Tuning an antibody Fv against the copper chaperone CopZ

Let's begin with the surface our antibody covers: a helix, a neighboring strand and the loop between them, where charged side chains mingle with hydrophobic ones. It belongs to the copper chaperone CopZ from Desulfotruncus. Nobody has measured binding here, so every structure and outcome you'll meet is a computed prediction.

Here is the target: MSEYNHMGVPVVKSVLFEVKGMNTPEDRINVMNAIHKYSGVLFIDVNMHEEKVKVDYDPNNITIGDMCRYIESENYIVDVLSDS

And here is the starting Fv: VH: EVKLHQSGAELVNPGASVKISCKAPGYTSTSYSMEWVKQRPGHGLEWIGEIFPLDGTINYNEKFKDKATFTADTSSNTAYMQLSSLTSDDSAVYYCAKLRRGYWGQGTTVTVSS VL: DIELTQSPSSMYASLGERVTITCKASQDINNNLNWFQQKPGKSPKTLIYHATKLHDGVPSRFSGSGSGQDYSLIISSLEFEDMGIYYCLQGRYLPFTFGGGTKLELK

Folding the sequences together gives this model.
């Protein structure tokens, strides 16, 4: 069950990753599956051309470090470009 | 080429603490984590754990959770590992590394006197 | 913890010889394997990442192969500067773990 602020709105944060090694449509699916299967990931946007992945997440359920580990375990190189 | 620069060798008494530094250029743009590794003869290489400075996430190897403490200063691009309650078993060369990217520090030798 | 078993633990080889060093993982690590070299008194130097990819500045005589649980480092033609200890490292599961090393000496 997601945490809510005092206004009843779920807590949401965003992170932008640079993900190198995404060359095929299968790579998009692999990246999405690597992080989507865990609780706390709310939205994923994969841009193969720019090598970027934007994730909206609930920080009470998943951390940036967790997401990096999950993506890297599928043989991609991950950097954090920004976070909110 | 990423250069990781570690603080110098330490000679310390049993029961004391030591704090090793590791400075990396721009590690937030090329890699998000810093790993720590212990090396000594007869025990091989051991992963101590890692810190993700941007969000403060820390993962310790269970073997070291009561021995090592990780911190970082993002403004200076420096990670730290403190080793506490030192014994002779803590005498080793310690590396900081960005293991997934294949970058290693030069190592810091810690010698715990008897 | 994932156990990495390197073979051989040590070997002698001649200049120009093809050298193969193996690393077996106790379970599938999906090519999350690095190879690195360490010379006495020196810090490690990464040779191969993601099982098969050559790290920056590493001579093309080095290559990596394998998948799943079984990985190899290959030196196509041994040079004098290749003497040292070679290690594998897996990065799929925490804690990250290392092979026991392979000492390569000139015959």
């Amino acid at each position: 069950m997601s945490e809510y602020n005092h206004m009843g709105v779920p807590v949401v944060k965003s992170v932008l990753f640079e993900v190198k090694g995404m060359n095929t449509p299968e790579d998009r699916i692999n990246v999405m599956n690597a992080i989507h299967k865990y609780s706390g990931v709310l939205f994923i946007d994969v841009n193969m051309h720019e090598e970027k992945v934007k994730v909206d997440y609930d920080p009470n359920n998943i951390t940036i470090g967790d997401m990096c580990r999950y993506i890297e375990s599928e043989n991609y190189i991950v950097d954090v470009l920004s976070d909110s | 080429e990423v250069k990781l620069h570690q603080s110098g060798a330490e000679l310390v008494n049993p029961g004391a603490s030591v704090k090793i530094s590791c400075k990396a250029p721009g590690y937030t743009s090329t890699s998000y984590s810093m790993e720590w590794v212990k090396q000594r003869p007869g025990h091989g290489l051991e992963w101590i754990g890692e810190i993700f400075p941007l969000d403060g996430t820390i993962n310790y190897n269970e073997k070291f959770k009561d021995k090592a403490t990780f911190t970082a200063d993002t403004s200076s691009n420096t990670a730290y590992m403190q080793l506490s309650s030192l014994t002779s078993d803590d005498s080793a060369v310690y590396y900081c590394a960005k293991l997934r990217r294949g970058y290693w520090g030069q190592g810091t030798t810690v010698t715990v006197s008897s | 913890d994932i156990e990495l078993t390197q073979s051989p633990s040590s070997m002698y080889a001649s200049l120009g010889e093809r050298v193969t060093i193996t690393c077996k993982a106790s379970q599938d690590i999906n090519n999350n394997l690095n190879w690195f070299q360490q010379k006495p008194g020196k810090s490690p130097k990464t040779l191969i990442y993601h099982a098969t990819k050559l790290h920056d500045g590493v001579p093309s005589r080095f290559s990596g192969s394998g998948s799943g649980q079984d990985y190899s480092l290959i030196i196509s033609s041994l040079e004098f500067e290749d003497m040292g200890i070679y290690y594998c490292l897996q990065g799929r599961y925490l804690p990250f773990t290392f092979g026991g090393g392979t000492k390569l000496e000139l015959k």

Numbering runs sequentially along each chain. Antibody residues are labelled heavy or light, and the others belong to the target. At the outset, the heavy loops reach the helix from I64 to E72 and the strand from I77 to V80, while the light loops mostly cover the turn between. We compare each trial with the working design, the best so far.

Now, when it comes to light F96L, predicted binding gets much better. In CDR-L3, the phenylalanine has no lasting target contact, and leucine only grazes R69. The gains come elsewhere: heavy F52 meets C68, heavy T57 meets G65, and heavy L54 replaces heavy D55 in leaning against I64. Perhaps leucine's shape lets the Fv settle better onto the helix. We carry it forward.

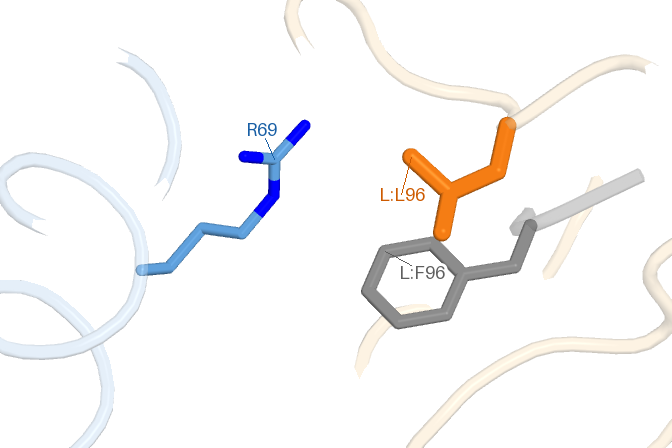
Light F96L beside target R69, with the old side chain gray, the new one orange and target residues blue, as in all the close-ups. Dashes in these pictures mark polar contacts in a single prediction; the text counts only contacts that most of the models share.

Heavy S31G appears inconsequential for predicted binding. This CDR-H1 serine hydrogen-bonds to D79 and the V80 backbone, and glycine gives up both. Those bonds look dispensable here, but we gain nothing, so serine stays.

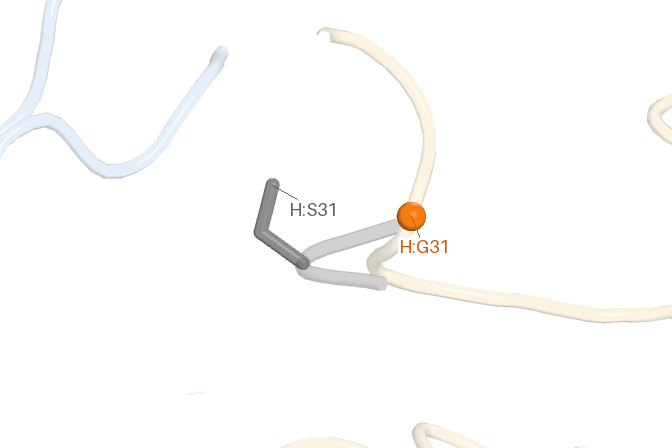
Heavy S31G, with the old binder laid onto the new pose and no target residue close enough to draw.

Compare heavy Y32F plus light L96F with the working design, and the computed outcome is strongly negative. The model can no longer place the antibody reliably. We have removed the hydroxyl from a CDR-H1 tyrosine lying against D79 and also undone our leucine. That reversal could explain much of the loss.

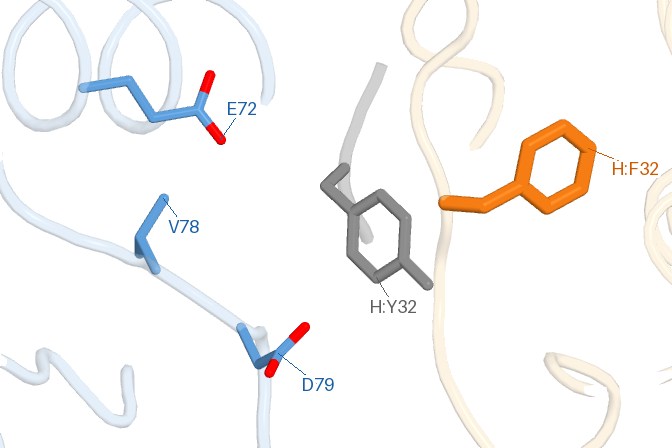
Heavy Y32F near target E72, V78 and D79, with the variant laid onto the earlier pose.

Swap in light R92K, and the antibody is predicted to bind much like the working design. Either side chain forms a salt bridge from CDR-L3 to E74, suggesting that a positive charge suffices. We keep arginine.

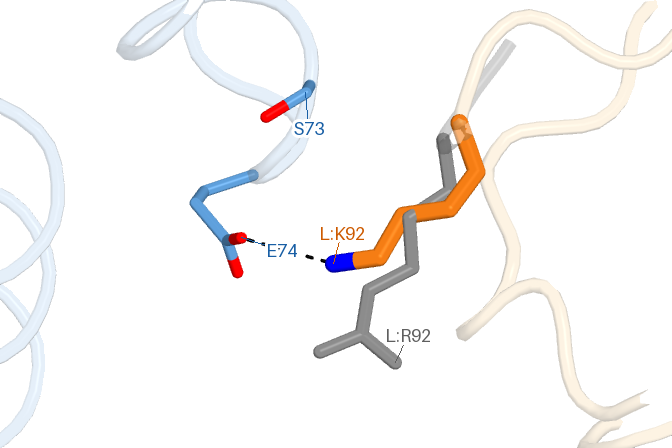
Light R92K beside target S73 and E74.

Our calculations indicate that heavy T30N with heavy I58T favors complex formation. These positions, in CDR-H1 and CDR-H2, hold no steady target contact before or after, and light N32 even loses a hydrogen bond to N75. The contacts don't explain the gain, and we can't divide the credit. Both replacements join the working design.

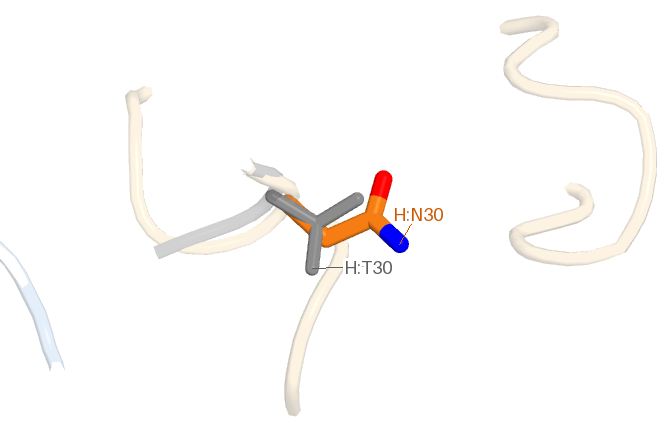
Heavy T30N, with no target residue close enough to draw.

Here's my read on heavy S31G with heavy S33N: a loss in predicted affinity. Glycine again surrenders the bonds to D79 and V80, while asparagine, like the serine before it, just brushes R69. Heavy R101 gains a salt bridge to D79, apparently too little to compensate. Since glycine alone was tolerated earlier, suspicion falls on asparagine. We keep neither.

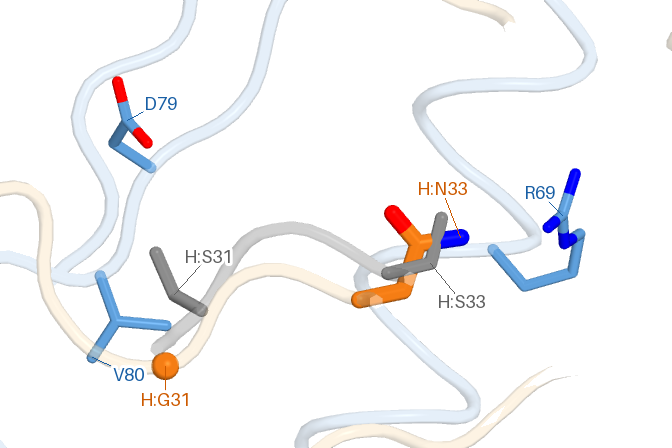
Heavy S31G and S33N with target R69, D79 and V80.

When it comes to heavy Y32L with heavy E50L, modelled binding gets worse. Leucine at heavy 32 trades D79 for C68 and V78, while leucine at heavy 50, in CDR-H2, loses the salt bridge to R69. The antibody shifts: heavy D55 now pairs with R69, and heavy F52 and L54 lose contacts along the helix. The missing charge is a plausible cause, though it isn't tested alone.

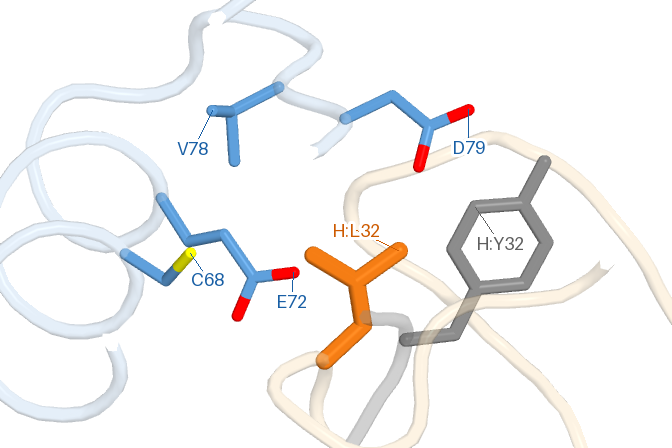
Heavy Y32L among target C68, E72, V78 and D79.

Heavy D55T together with heavy R101K appears highly detrimental to predicted binding, and no trustworthy pose emerges. In the working design, the CDR-H2 aspartate hydrogen-bonds to the backbone of I64 and G65, while the CDR-H3 arginine lies along I77 and bonds to the V78 backbone. Threonine lacks the carboxylate and lysine the broad guanidinium group, so either could be responsible.

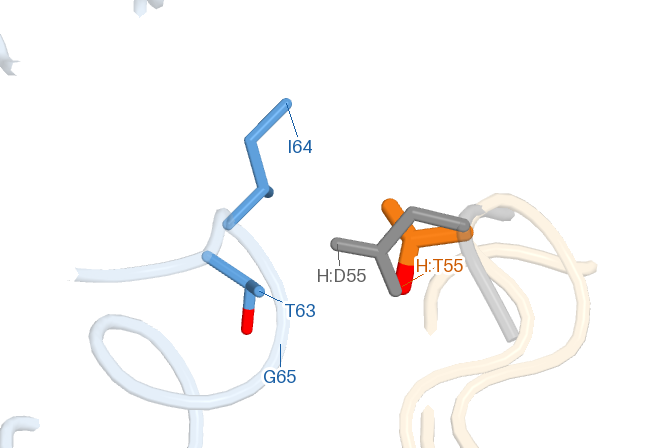
Heavy D55T near target T63, I64 and G65, with the variant laid onto the earlier pose.

Set heavy T57S and heavy R100S against the working design, and the computed outcome is flat. In CDR-H2, serine still touches T63 but loses threonine's hydrogen bond there and its contact with G65. In CDR-H3, serine hydrogen-bonds to E72 and removes a positive charge from beside R69. Gains and losses may cancel, and we move on without them.

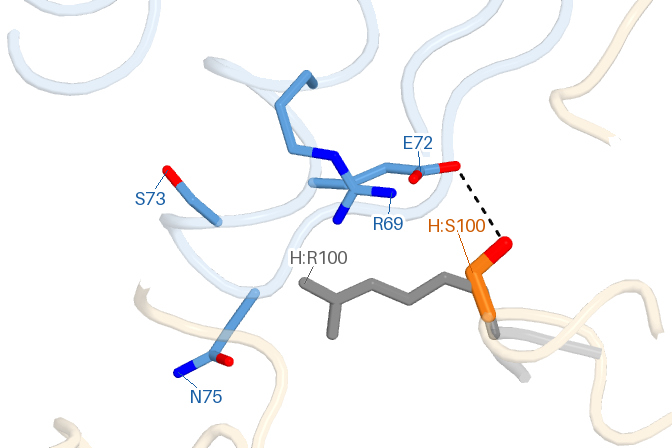
Heavy R100S among target R69, E72, S73 and N75.

Swap in heavy S29Y and heavy T57V, and we end up with a much weaker predicted binder, one the model cannot dock convincingly. Both replacements remove a small hydrogen-bonding side chain: the CDR-H1 serine reaches D79, and the threonine reaches T63. Tyrosine adds bulk and valine has no hydroxyl, but we can't separate their effects.

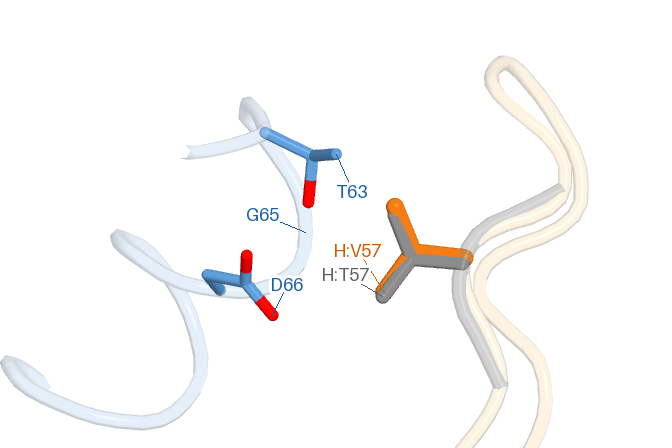
Heavy T57V near target T63, G65 and D66, with the variant laid onto the earlier pose.

The calculations indicate that light Y49W is neutral toward complex formation. At this framework position, the larger ring turns a glancing contact with I77 into a fuller one. Light H50 gains a hydrogen bond to N75, while heavy R100 stops resting against E72. More contact brings no clear benefit, so tyrosine stays.

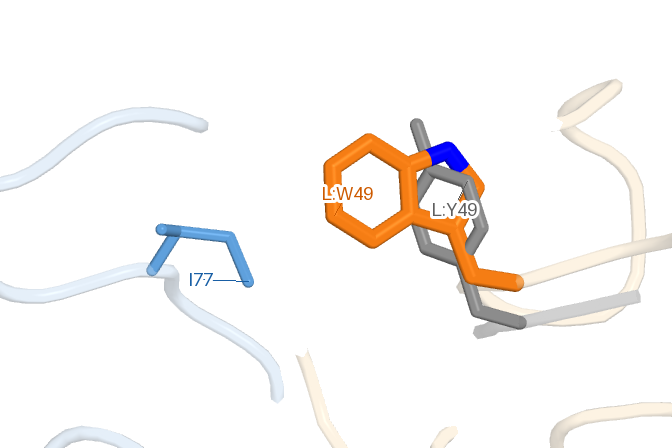
Light Y49W beside target I77.

My read on heavy S33N alone is a large loss in predicted affinity. The faint contact with R69 disappears, and heavy R101 picks up D79, which hardly explains the drop. Asparagine may be too bulky for this spot in CDR-H1. That would fit the earlier loss when it came paired with glycine.

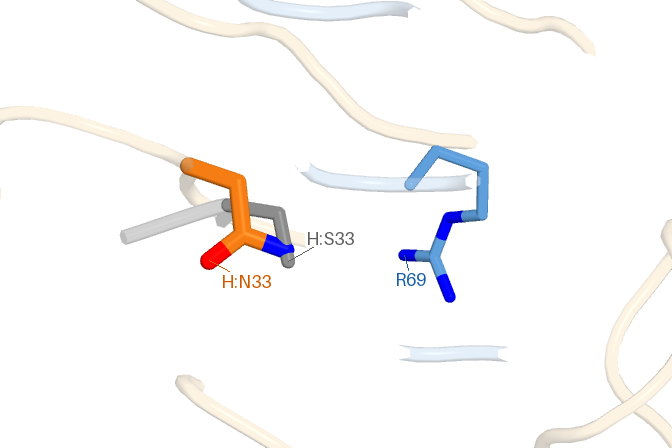
Heavy S33N near target R69.

Now, with heavy Y32N and heavy R100H, predicted binding gets better. Asparagine hydrogen-bonds to D79, where tyrosine only leaned. Histidine gives up a bond to the E72 backbone but still rests against that residue, and being largely uncharged, it should ease repulsion from R69. Heavy S31 also gains a backbone-to-backbone bond with V80, and heavy R101 a salt bridge to D79, although heavy E50 now sits near the like-charged E72. The credit belongs to the pair, and we carry both forward.

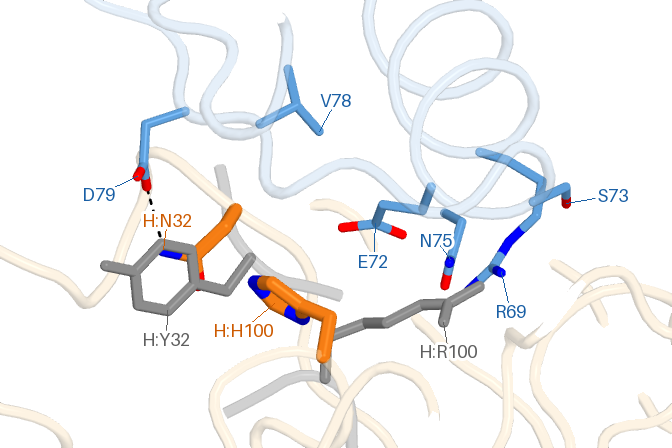
Heavy R100H and Y32N with target R69, E72, S73, N75, V78 and D79.

Heavy H100K appears to make no real difference to computed binding. Lysine keeps the contact with E72 and adds a hydrogen bond to N75. A positive charge is evidently tolerable here, so charge relief alone is an unlikely explanation for the previous gain. Histidine stays.

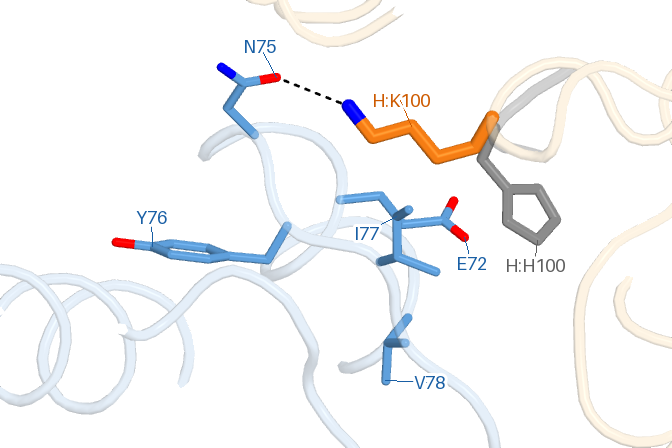
Heavy H100K among target E72, N75, Y76, I77 and V78.

For light G91I against the working design, the computed outcome is sharply negative. Both residues only skim R69, E72 and S73 from CDR-L3. But light N32, in CDR-L1, loses its hydrogen bonds to the backbone of E72 and S73, bonding to that of N75 instead. I infer that the branched side chain crowds its neighbors or strains a loop that needs glycine.

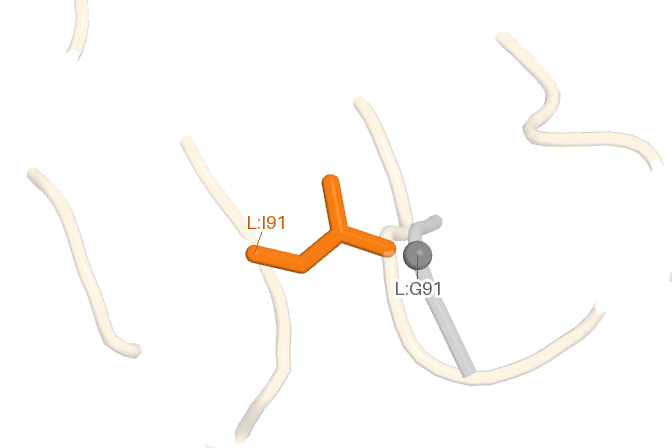
Light G91I, with no target residue close enough to draw.

Put in heavy T57R and light L96I, and the antibody ends up a weaker binder in the model. Arginine trades the contacts with T63 and G65 for a salt bridge to D66, while isoleucine grazes R69 as leucine does. Heavy N32 leaves D79 for C68, E72 and V78, and heavy F52 loses R69. Either replacement could drive this rearrangement, and a new salt bridge doesn't rescue it.

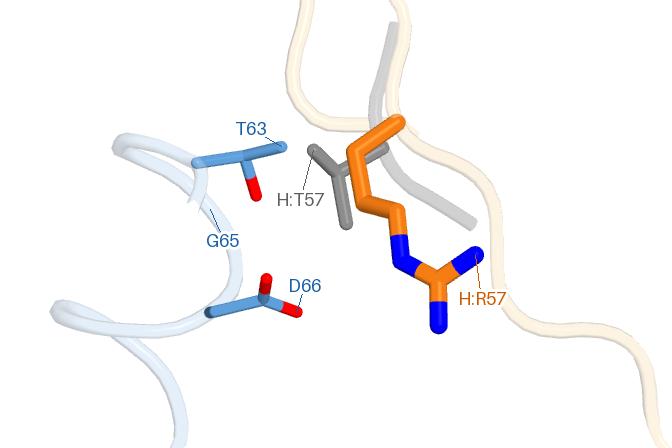
Heavy T57R beside target T63, G65 and D66.

Our calculations indicate that heavy D55F with light H50F strongly disfavors complex formation. The heavy-chain ring touches I64 and V80 but cannot make aspartate's hydrogen bonds, and heavy L54 and T57 lose their hold on I64 and T63. In CDR-L2, the other ring keeps N75 and Y76 but loses I77. Either change may contribute.

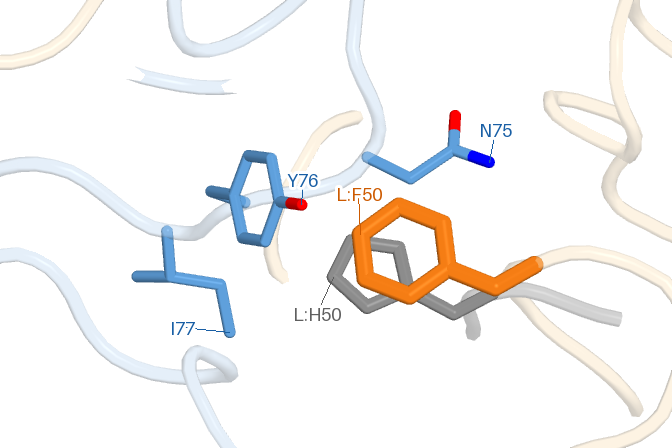
Light H50F against target N75, Y76 and I77.

And my read on heavy D55V is a steep fall in predicted affinity. Valine touches I64, but the backbone bonds to I64 and G65 vanish, and heavy S31 and N32 lose their bonds to D79. This single replacement shows that the aspartate matters. Helices begin with exposed backbone NH groups, which suit a carboxylate, and that would fit the losses in the threonine and phenylalanine pairs too.

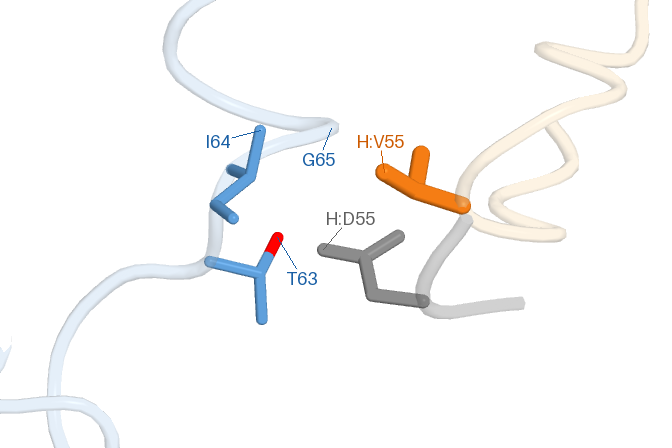
Heavy D55V beside target T63, I64 and G65.

So our best design carries light F96L and heavy T30N, Y32N, I58T and R100H. It is predicted to bind far better than the start, with a confidently modelled interface.

Here is its sequence: VH: EVKLHQSGAELVNPGASVKISCKAPGYTSNSNSMEWVKQRPGHGLEWIGEIFPLDGTTNYNEKFKDKATFTADTSSNTAYMQLSSLTSDDSAVYYCAKLHRGYWGQGTTVTVSS VL: DIELTQSPSSMYASLGERVTITCKASQDINNNLNWFQQKPGKSPKTLIYHATKLHDGVPSRFSGSGSGQDYSLIISSLEFEDMGIYYCLQGRYLPLTFGGGTKLELK

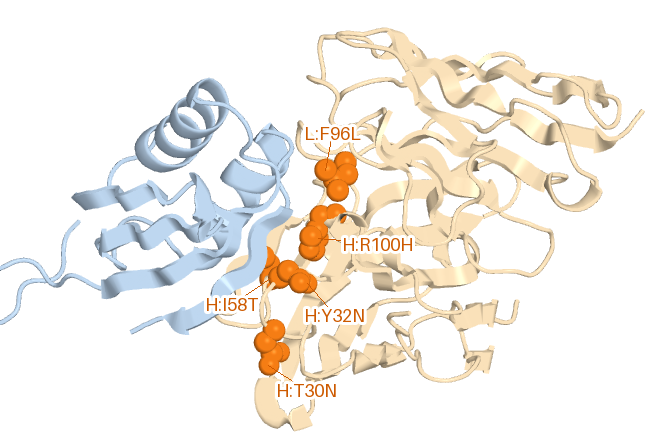
The whole final complex, with the target pale blue, the binder pale orange and side chains that differ from the start as orange spheres.

What does this target want? At the start of the helix, the predictions favor aspartate at heavy 55, bonded to the backbone of I64 and G65. Around it, the best model has hydrophobic heavy F52 and L54, with a small hydroxyl side chain at heavy 57. The target's charges find opposite partners: heavy E35 and E50 for R69, heavy R101 for D79, and arginine or lysine at light 92 for E74. Polar heavy S31 and N32 meet the strand, while light N32 and H50 cover the turn, though several of these roles rest on contacts or paired replacements alone.

Just off the contact surface, the predictions favor leucine at light 96, glycine at light 91 and serine at heavy 33, whereas heavy 100 and light 49 allow some variety. Avoid enlarging that glycine or serine, and avoid trading the hydrogen bonds of heavy D55 for hydrophobic contact.